User: The surface in question is on pyrroline-5-carboxylate reductase from Flavobacteriaceae, an enzyme of proline synthesis. A 63-residue minibinder covers an exposed strand, the nonpolar residues beside it, and parts of two helices. These are the two starting sequences.
Target: MKVLVIGAGNMGLTYAEGMSKSKLLKKKNIMVLDKSEEKLQALHKIAHFDAFDALEDCVPKADIIFVAVKPYHAEDVFKSIQALVKPQQIIISIMQV
Starting binder: GPFPSVETDDDTLVIRFGDAVIVIDKNENVTIKDKNGDTITSADLKGPDSADPSKPKYFVFEN

Folding the sequences together gives this model.
């Protein structure tokens, strides 16, 4: 099972680091994506999971996708992944109504 | 309450994400529960087209 966390802010990192402690998920089965070079550099220093800067490289590989961006970015994320997602995938987001 | 955000033991991984609780067991079964503890099915999804079997399932929760 592969898990993708979209967004490497404090919330996304908290979830990714918490999941990395599980024996049910191998480190390489936890993927984190952020397009910010600063956050990518921080991710690469945390050797616990795979870091990505391109949605096409990680979205198709995931079984579960957590959208852990600020709510005002979530709609853009949904538009960006629309062509990449597959029917069996579960996508979970926190959105403002 | 909503804390801690991620809990794990040898048999389960529990992720509290907004009002949702996602439970992954050792057999990779995924159960999604709402704030009341009720199991959520795909029929309650909000997203690009949750009723379309060719589209992924979306679970959208407020925080």
How does the binder sit there?

Advisor: Its last strand, around Y58 to F61, runs along the target's strand I90 to M95 and pairs with it backbone to backbone. F17 and I22 pack on the target's F66 and I92, while V6 and I15 reach Y15 and M19 on a helix. At the rim, the binder's D10 forms a salt bridge with the target's K23, and E28 hydrogen-bonds to the backbone of M1. Structures and outcomes alike are computed; no experiment has tested any of them.

User: The first step combines E28N, V30P and P56L. E28 and V30 are in strand 4, P56 in a loop. What happens?

Advisor: Together they are predicted to destabilize the complex, so the parent stays. E28 loses its hydrogen bond to the target's M1, and N28 only grazes M1 and D63. P30 keeps I90 but gives up M1 and I64. L56 still packs on V85 but leaves K86, Q89 and I91. A likely contributor is proline itself, which fits poorly inside a strand, though the three effects can't be separated.

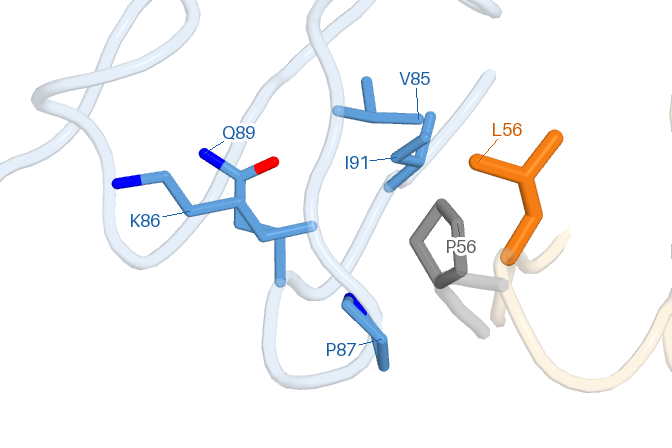
P56L, with the old side chain gray, the new one orange and the target's V85, K86, P87, Q89 and I91 blue. These views use one predicted model apiece and draw its polar contacts as dashes; the description keeps to bonds found in a majority of the models.

User: From the same parent, take L13K in strand 2, G18E in a loop and I22Y in strand 3.

Advisor: The modelled interaction gets much weaker, and the parent is kept. In the parent, L13 packs on the target's S22 and L25, I22 packs on F66 and I92, and G18 lies loosely near Y15 and I94. The model settles on no reliable placement for the variant, so its new contacts can't be read. One plausible problem is K13, which brings a positive charge to a patch that already holds the target's K21 and K23.

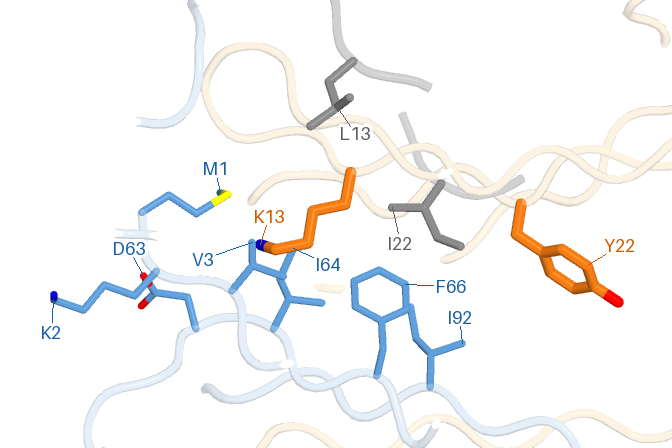
L13K and I22Y laid onto the parent's pose, with the target's M1, K2, V3, D63, I64, F66 and I92.

User: And D11T, I24G and S54N, with I24 in strand 3 and the other two in loops?

Advisor: A large negative effect is predicted, and the parent doesn't change. I24 packs on the target's M1 and I64, whereas D11 and S54 have only loose contact with L24 and P87. Again no trustworthy pose emerges. Glycine has no side chain to cover M1 and I64, which may be the main loss, but the other two mutations came along with it.

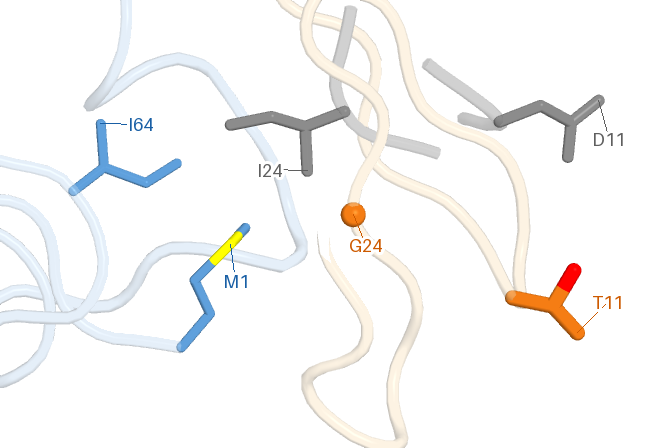
I24G and D11T, with the target's M1 and I64.

User: Next comes V6A in strand 1, with A43R in a loop.

Advisor: This pair is predicted to destabilize the complex, so the parent remains. V6 packs on the target's Y15, G18 and M19; A6 holds only G18. P4 moves onto Y15 and M11, but S5 leaves Y15. Neither A43 nor R43 has a steady contact. The smaller alanine probably covers too little of this nonpolar helix surface.

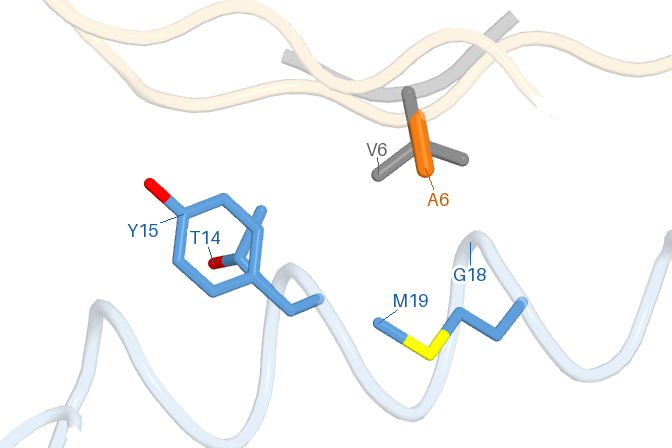
V6A, with the target's T14, Y15, G18 and M19.

User: T8D in strand 1 puts an acid near the target's lysines. It is paired with I22L in strand 3.

Advisor: Still, the predicted effect is negative, and the parent holds. T8 packs on the target's K21 and S22 and hydrogen-bonds to S22. D8 keeps only the packing on S22, so the added charge finds no lysine partner in the model. L22 stays on I92 but loses F66. Less contact at both positions fits the result, without showing which matters more.

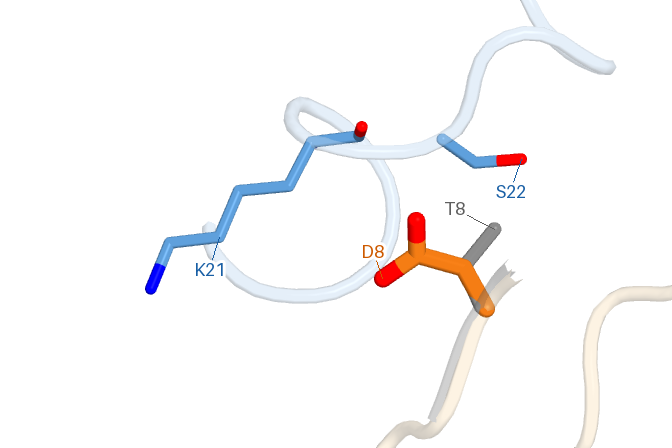
T8D, with the target's K21 and S22.

User: What about S5P and K55Q, both in loops?

Advisor: Here the complex is predicted to be stabilized, and this design becomes the new parent. S5 packs on the target's Y15; P5 packs on both Y15 and T14. K55 has only a loose contact with P87, while Q55 hydrogen-bonds to the backbone of Q82. P48 and V60 also reach F78. Proline's nonpolar ring probably suits tyrosine better than serine does, but the pair was tried only together.

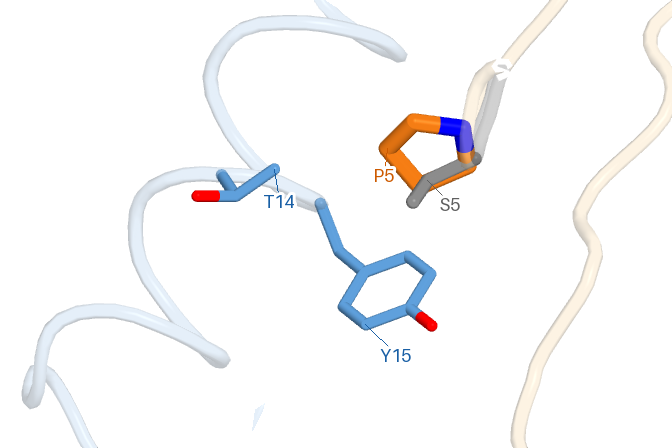
S5P, with the target's T14 and Y15.

User: On that new parent, V6A returns, now with T12D in strand 2 and S54T in a loop.

Advisor: The modelled interaction gets weaker, so S5P and K55Q stay without these additions. A6 keeps the target's Y15 and G18 but loses M19. Nearby, T8 loses its hydrogen bond to S22, and L13 comes off S22 and L25. Positions 12 and 54 make only glancing contacts before and after. As in the earlier V6A step, lost nonpolar cover is a reasonable but unisolated explanation.

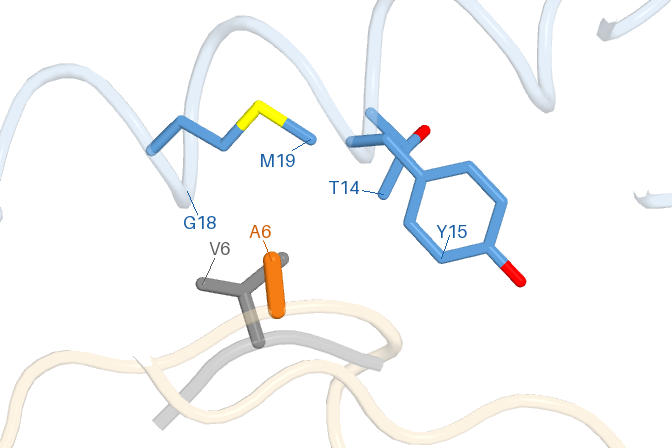
V6A, with the target's T14, Y15, G18 and M19.

User: Then K26E, Q55G and K57L, all in loops?

Advisor: Almost no change is predicted, so the parent is retained. G55 can't make Q55's side-chain hydrogen bond to the target's Q82. L57 keeps the backbone pairing with I91 and adds Q89. Position 26 only brushes L24 either way, while P56 leaves K86 and V60 leaves F78. Gains and losses may roughly cancel.

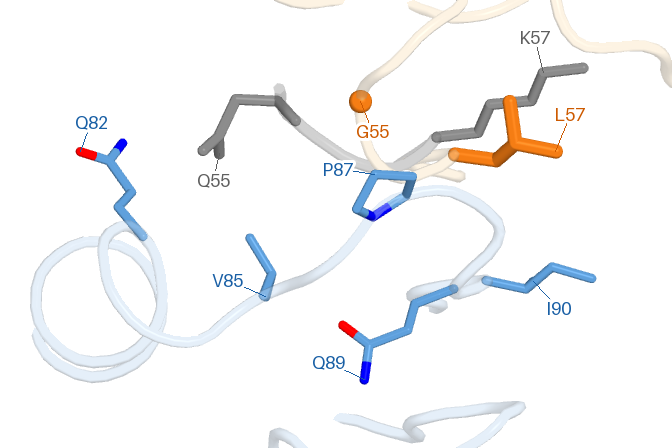
K57L and Q55G, with the target's Q82, V85, P87, Q89 and I90.

User: R16F, I24L and V60A change one residue in each of strands 2, 3 and 6.

Advisor: The predicted effect is positive, and all three mutations enter the parent. F16 keeps the backbone hydrogen bond to the target's Y15 that R16 made, and L24 still packs on M1. A60 gives up V60's packing on F78 and M95. Elsewhere, I32 settles on I92, and L45 and K46 on I90. Those new contacts may help, but the changes at the mutated positions don't themselves explain the gain.

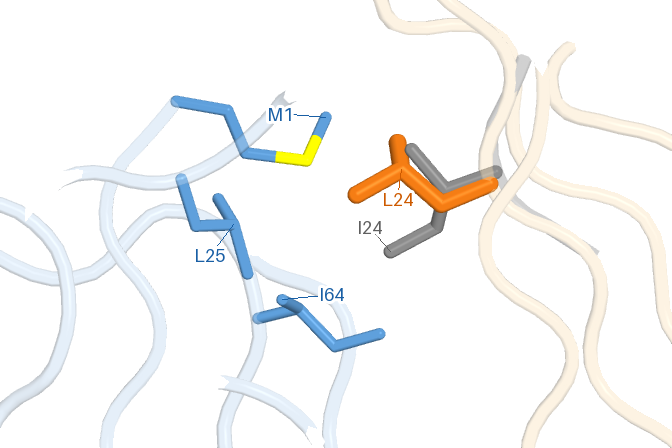
I24L, with the target's M1, L25 and I64.

User: Now S54L in a loop, with E62D and N63K at the C-terminal end.

Advisor: They are predicted to destabilize the complex strongly, so the parent is unchanged. N63 packs on the target's I94 and pairs with the backbone of M95; K63 has no steady contact. D62 stays as loosely placed near M95 as E62 was, and L54 only grazes P87. I32 and L45 also lose I92 and I90. The vanished contacts at N63 are the clearest local loss, though not an isolated one.

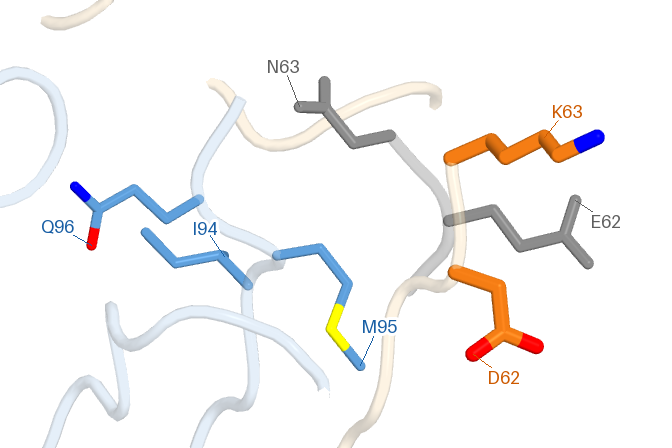
N63K and E62D, with the target's I94, M95 and Q96.

User: V6A comes up again, this time with Y58R in strand 6.

Advisor: The modelled interaction becomes far weaker, and the parent stands. A6 keeps the target's G18 but not Y15. R58 still packs on F78 and I91, as Y58 does, but I32, L45 and K46 lose their places on I92 and I90. A charged arginine is probably a poorer match than an aromatic ring for nonpolar F78 and I91, even where contact persists.

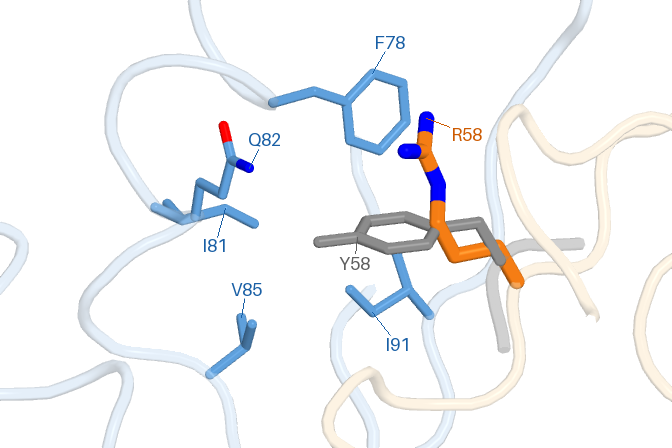
Y58R, with the target's F78, I81, Q82, V85 and I91.

User: K57L and E62Q?

Advisor: A strongly negative effect is predicted, and neither is kept. L57 gains backbone hydrogen bonds with the target's Q89 and I91, where K57 had only loose contact with I91. Q62 sits near M95 much as E62 does. Meanwhile I32 leaves I92, and L45 and K46 leave I90. Those losses point the right way, but the contacts don't fully explain so large a drop.

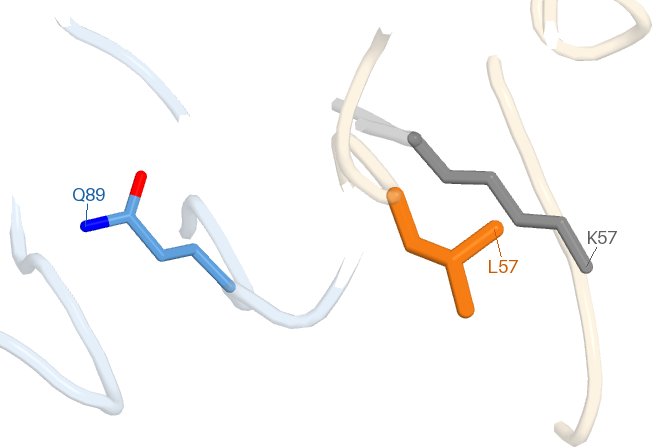
K57L, with the target's Q89.

User: Q55G and K57L were tried earlier with K26E. What if just those two go into the current parent?

Advisor: This time they are predicted to destabilize the complex greatly, so the parent persists. G55 loses the hydrogen bond to the target's Q82, while L57 gains backbone bonds with Q89 and I91 and packs on I90. L45 and K46 come off I90, and I32 off I92. The earlier parent lacked those three contacts, which may be why similar changes cost it little.

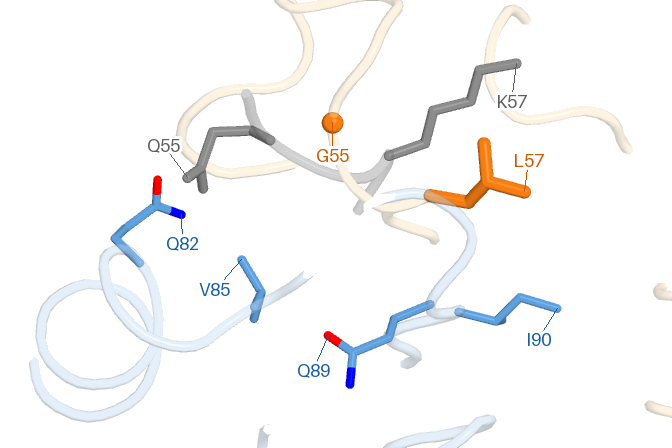
K57L and Q55G, with the target's Q82, V85, Q89 and I90.

User: Consider A43R and P53V in loops, plus A60V, which restores the original valine in strand 6.

Advisor: The complex is predicted to be much less stable, leaving the parent in place. R43 does find the target, hydrogen-bonding to the backbone of Q88 and packing on I90. V60 packs on M95, where A60 has only light contact, and V53 barely meets P87 and Q88. But L45 and K46 leave I90, and V30 leaves M1. Charged R43 may be a poor substitute for L45 on nonpolar I90.

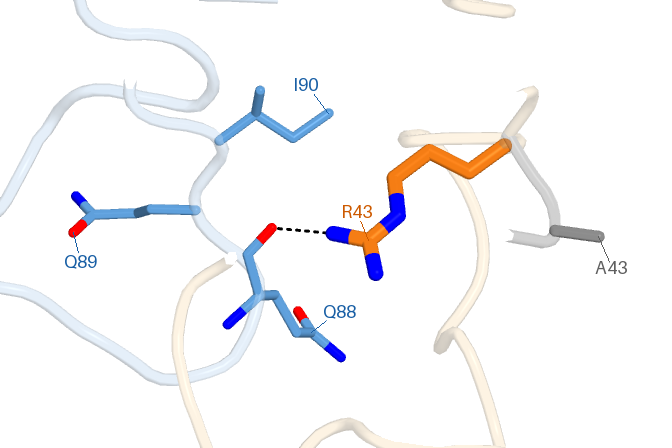
A43R, with the old binder laid onto the new pose and the target's Q88, Q89 and I90.

User: Y58R again, but with D49T in a loop?

Advisor: The predicted effect is negative, and the parent remains. R58 keeps the target's F78 but loses I91, while position 49 has no steady contact before or after. That makes Y58R the likelier cause, consistent with losing an aromatic ring from a nonpolar site.

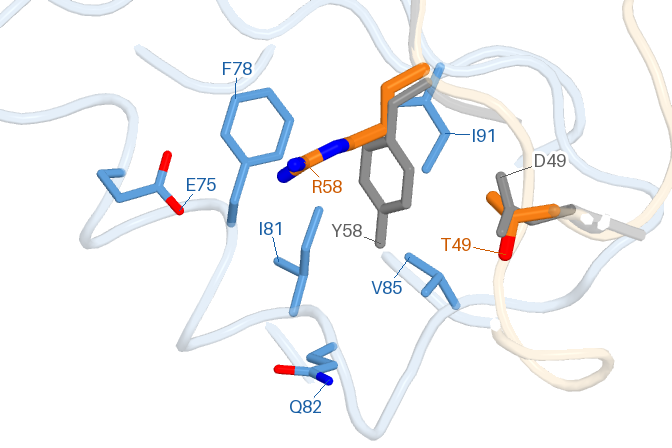
Y58R and D49T, with the target's E75, F78, I81, Q82, V85 and I91.

User: How about V6A, Q55G and F16R, the last restoring the original arginine?

Advisor: Predicted binding is much weaker, so V6, Q55 and F16 all stay. A6 loses the target's Y15, and G55 loses the hydrogen bond to Q82. R16 keeps its backbone bond to Y15, so that contact can't explain any effect of F16R. I22 also leaves F66, V30 leaves M1 and L45 leaves I90. Reduced nonpolar cover fits the drop, but no single mutation can be blamed.

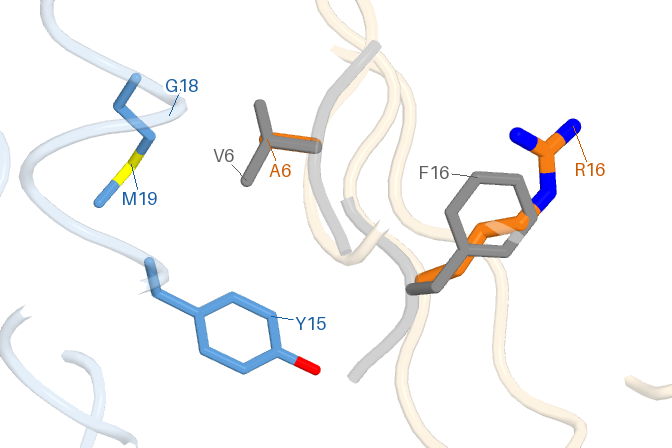
V6A and F16R, with the target's Y15, G18 and M19.

User: L45Q in a loop, with E62Q in strand 6?

Advisor: The pair is predicted to be strongly destabilizing, and the parent is kept. L45 packs on the target's I90; Q45 has no steady contact. K46 leaves I90 too, and G47 and P48 lose P87. Q62 does gain packing on V97. Polar glutamine is probably a poor replacement for leucine over nonpolar I90.

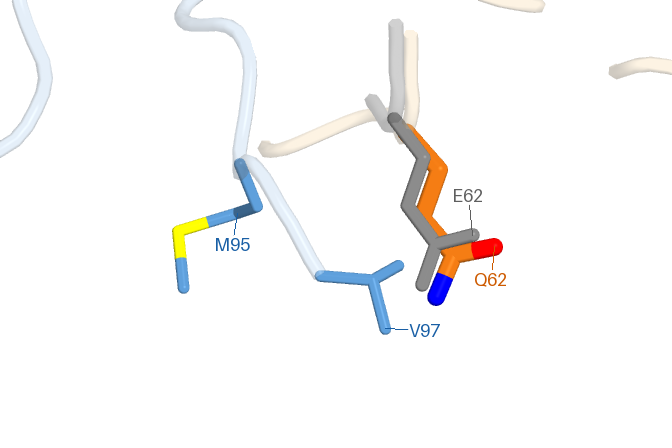
E62Q, with the target's M95 and V97.

User: And K57L with A60V?

Advisor: The modelled interaction again gets far weaker, so the parent survives. V60 packs on the target's F78 and M95, and L57 pairs with the backbone of I91, both apparent gains. Yet L45 and K46 leave I90, and G47 loses its backbone bond with P87. Losing nonpolar cover on I90 may outweigh what is gained.

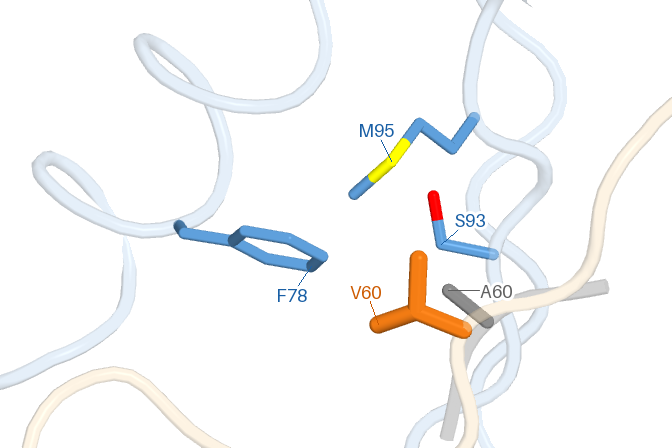
A60V, with the target's F78, S93 and M95.

User: Which design is the overall best, then?

Advisor: It is the parent carrying S5P, K55Q, R16F, I24L and V60A, predicted to bind far more strongly than the starting design.
Best binder: GPFPPVETDDDTLVIFFGDAVIVLDKNENVTIKDKNGDTITSADLKGPDSADPSQPKYFAFEN

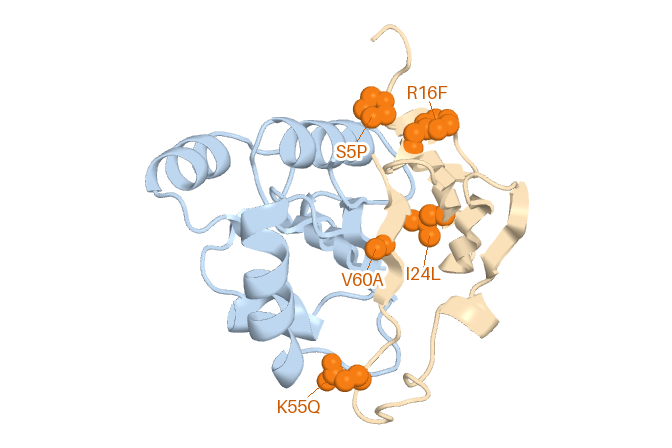
The whole complex, target pale blue and binder pale orange, with the side chains that differ from the start as orange spheres.

User: What does this target seem to want from a binder?

Advisor: The predictions favor nonpolar cover over its strand and helix. V6 should stay: alanine was unfavorable in every combination tried. P5 suits Y15 and T14, though it was tested only alongside K55Q. L13 and I22 fill nonpolar sites, and neither lysine at 13 nor tyrosine or leucine at 22 appeared in a favorable set. Position 24 accepts isoleucine or leucine, while glycine there came with a large loss. Y58 is best left aromatic, since arginine did poorly with either partner.

L45 deserves protection, because its contact with I90 disappears in many of the weakened designs. Polar contacts should be specific: T8 with S22, E28 with the backbone of M1, and Q55 with that of Q82. Q55's own value is uncertain, as glycine was nearly neutral in one background and part of large losses in another. K57L shows the same dependence, so extra backbone bonds are no guarantee of a better design. Keeping N63 is also favored, though its replacement was never tested alone.

F16 and A60 belong to the best design, but their separate contributions are unknown. The things to avoid are charge on nonpolar patches, proline within a strand, and trimming side chains that cover Y15, M19 or M1.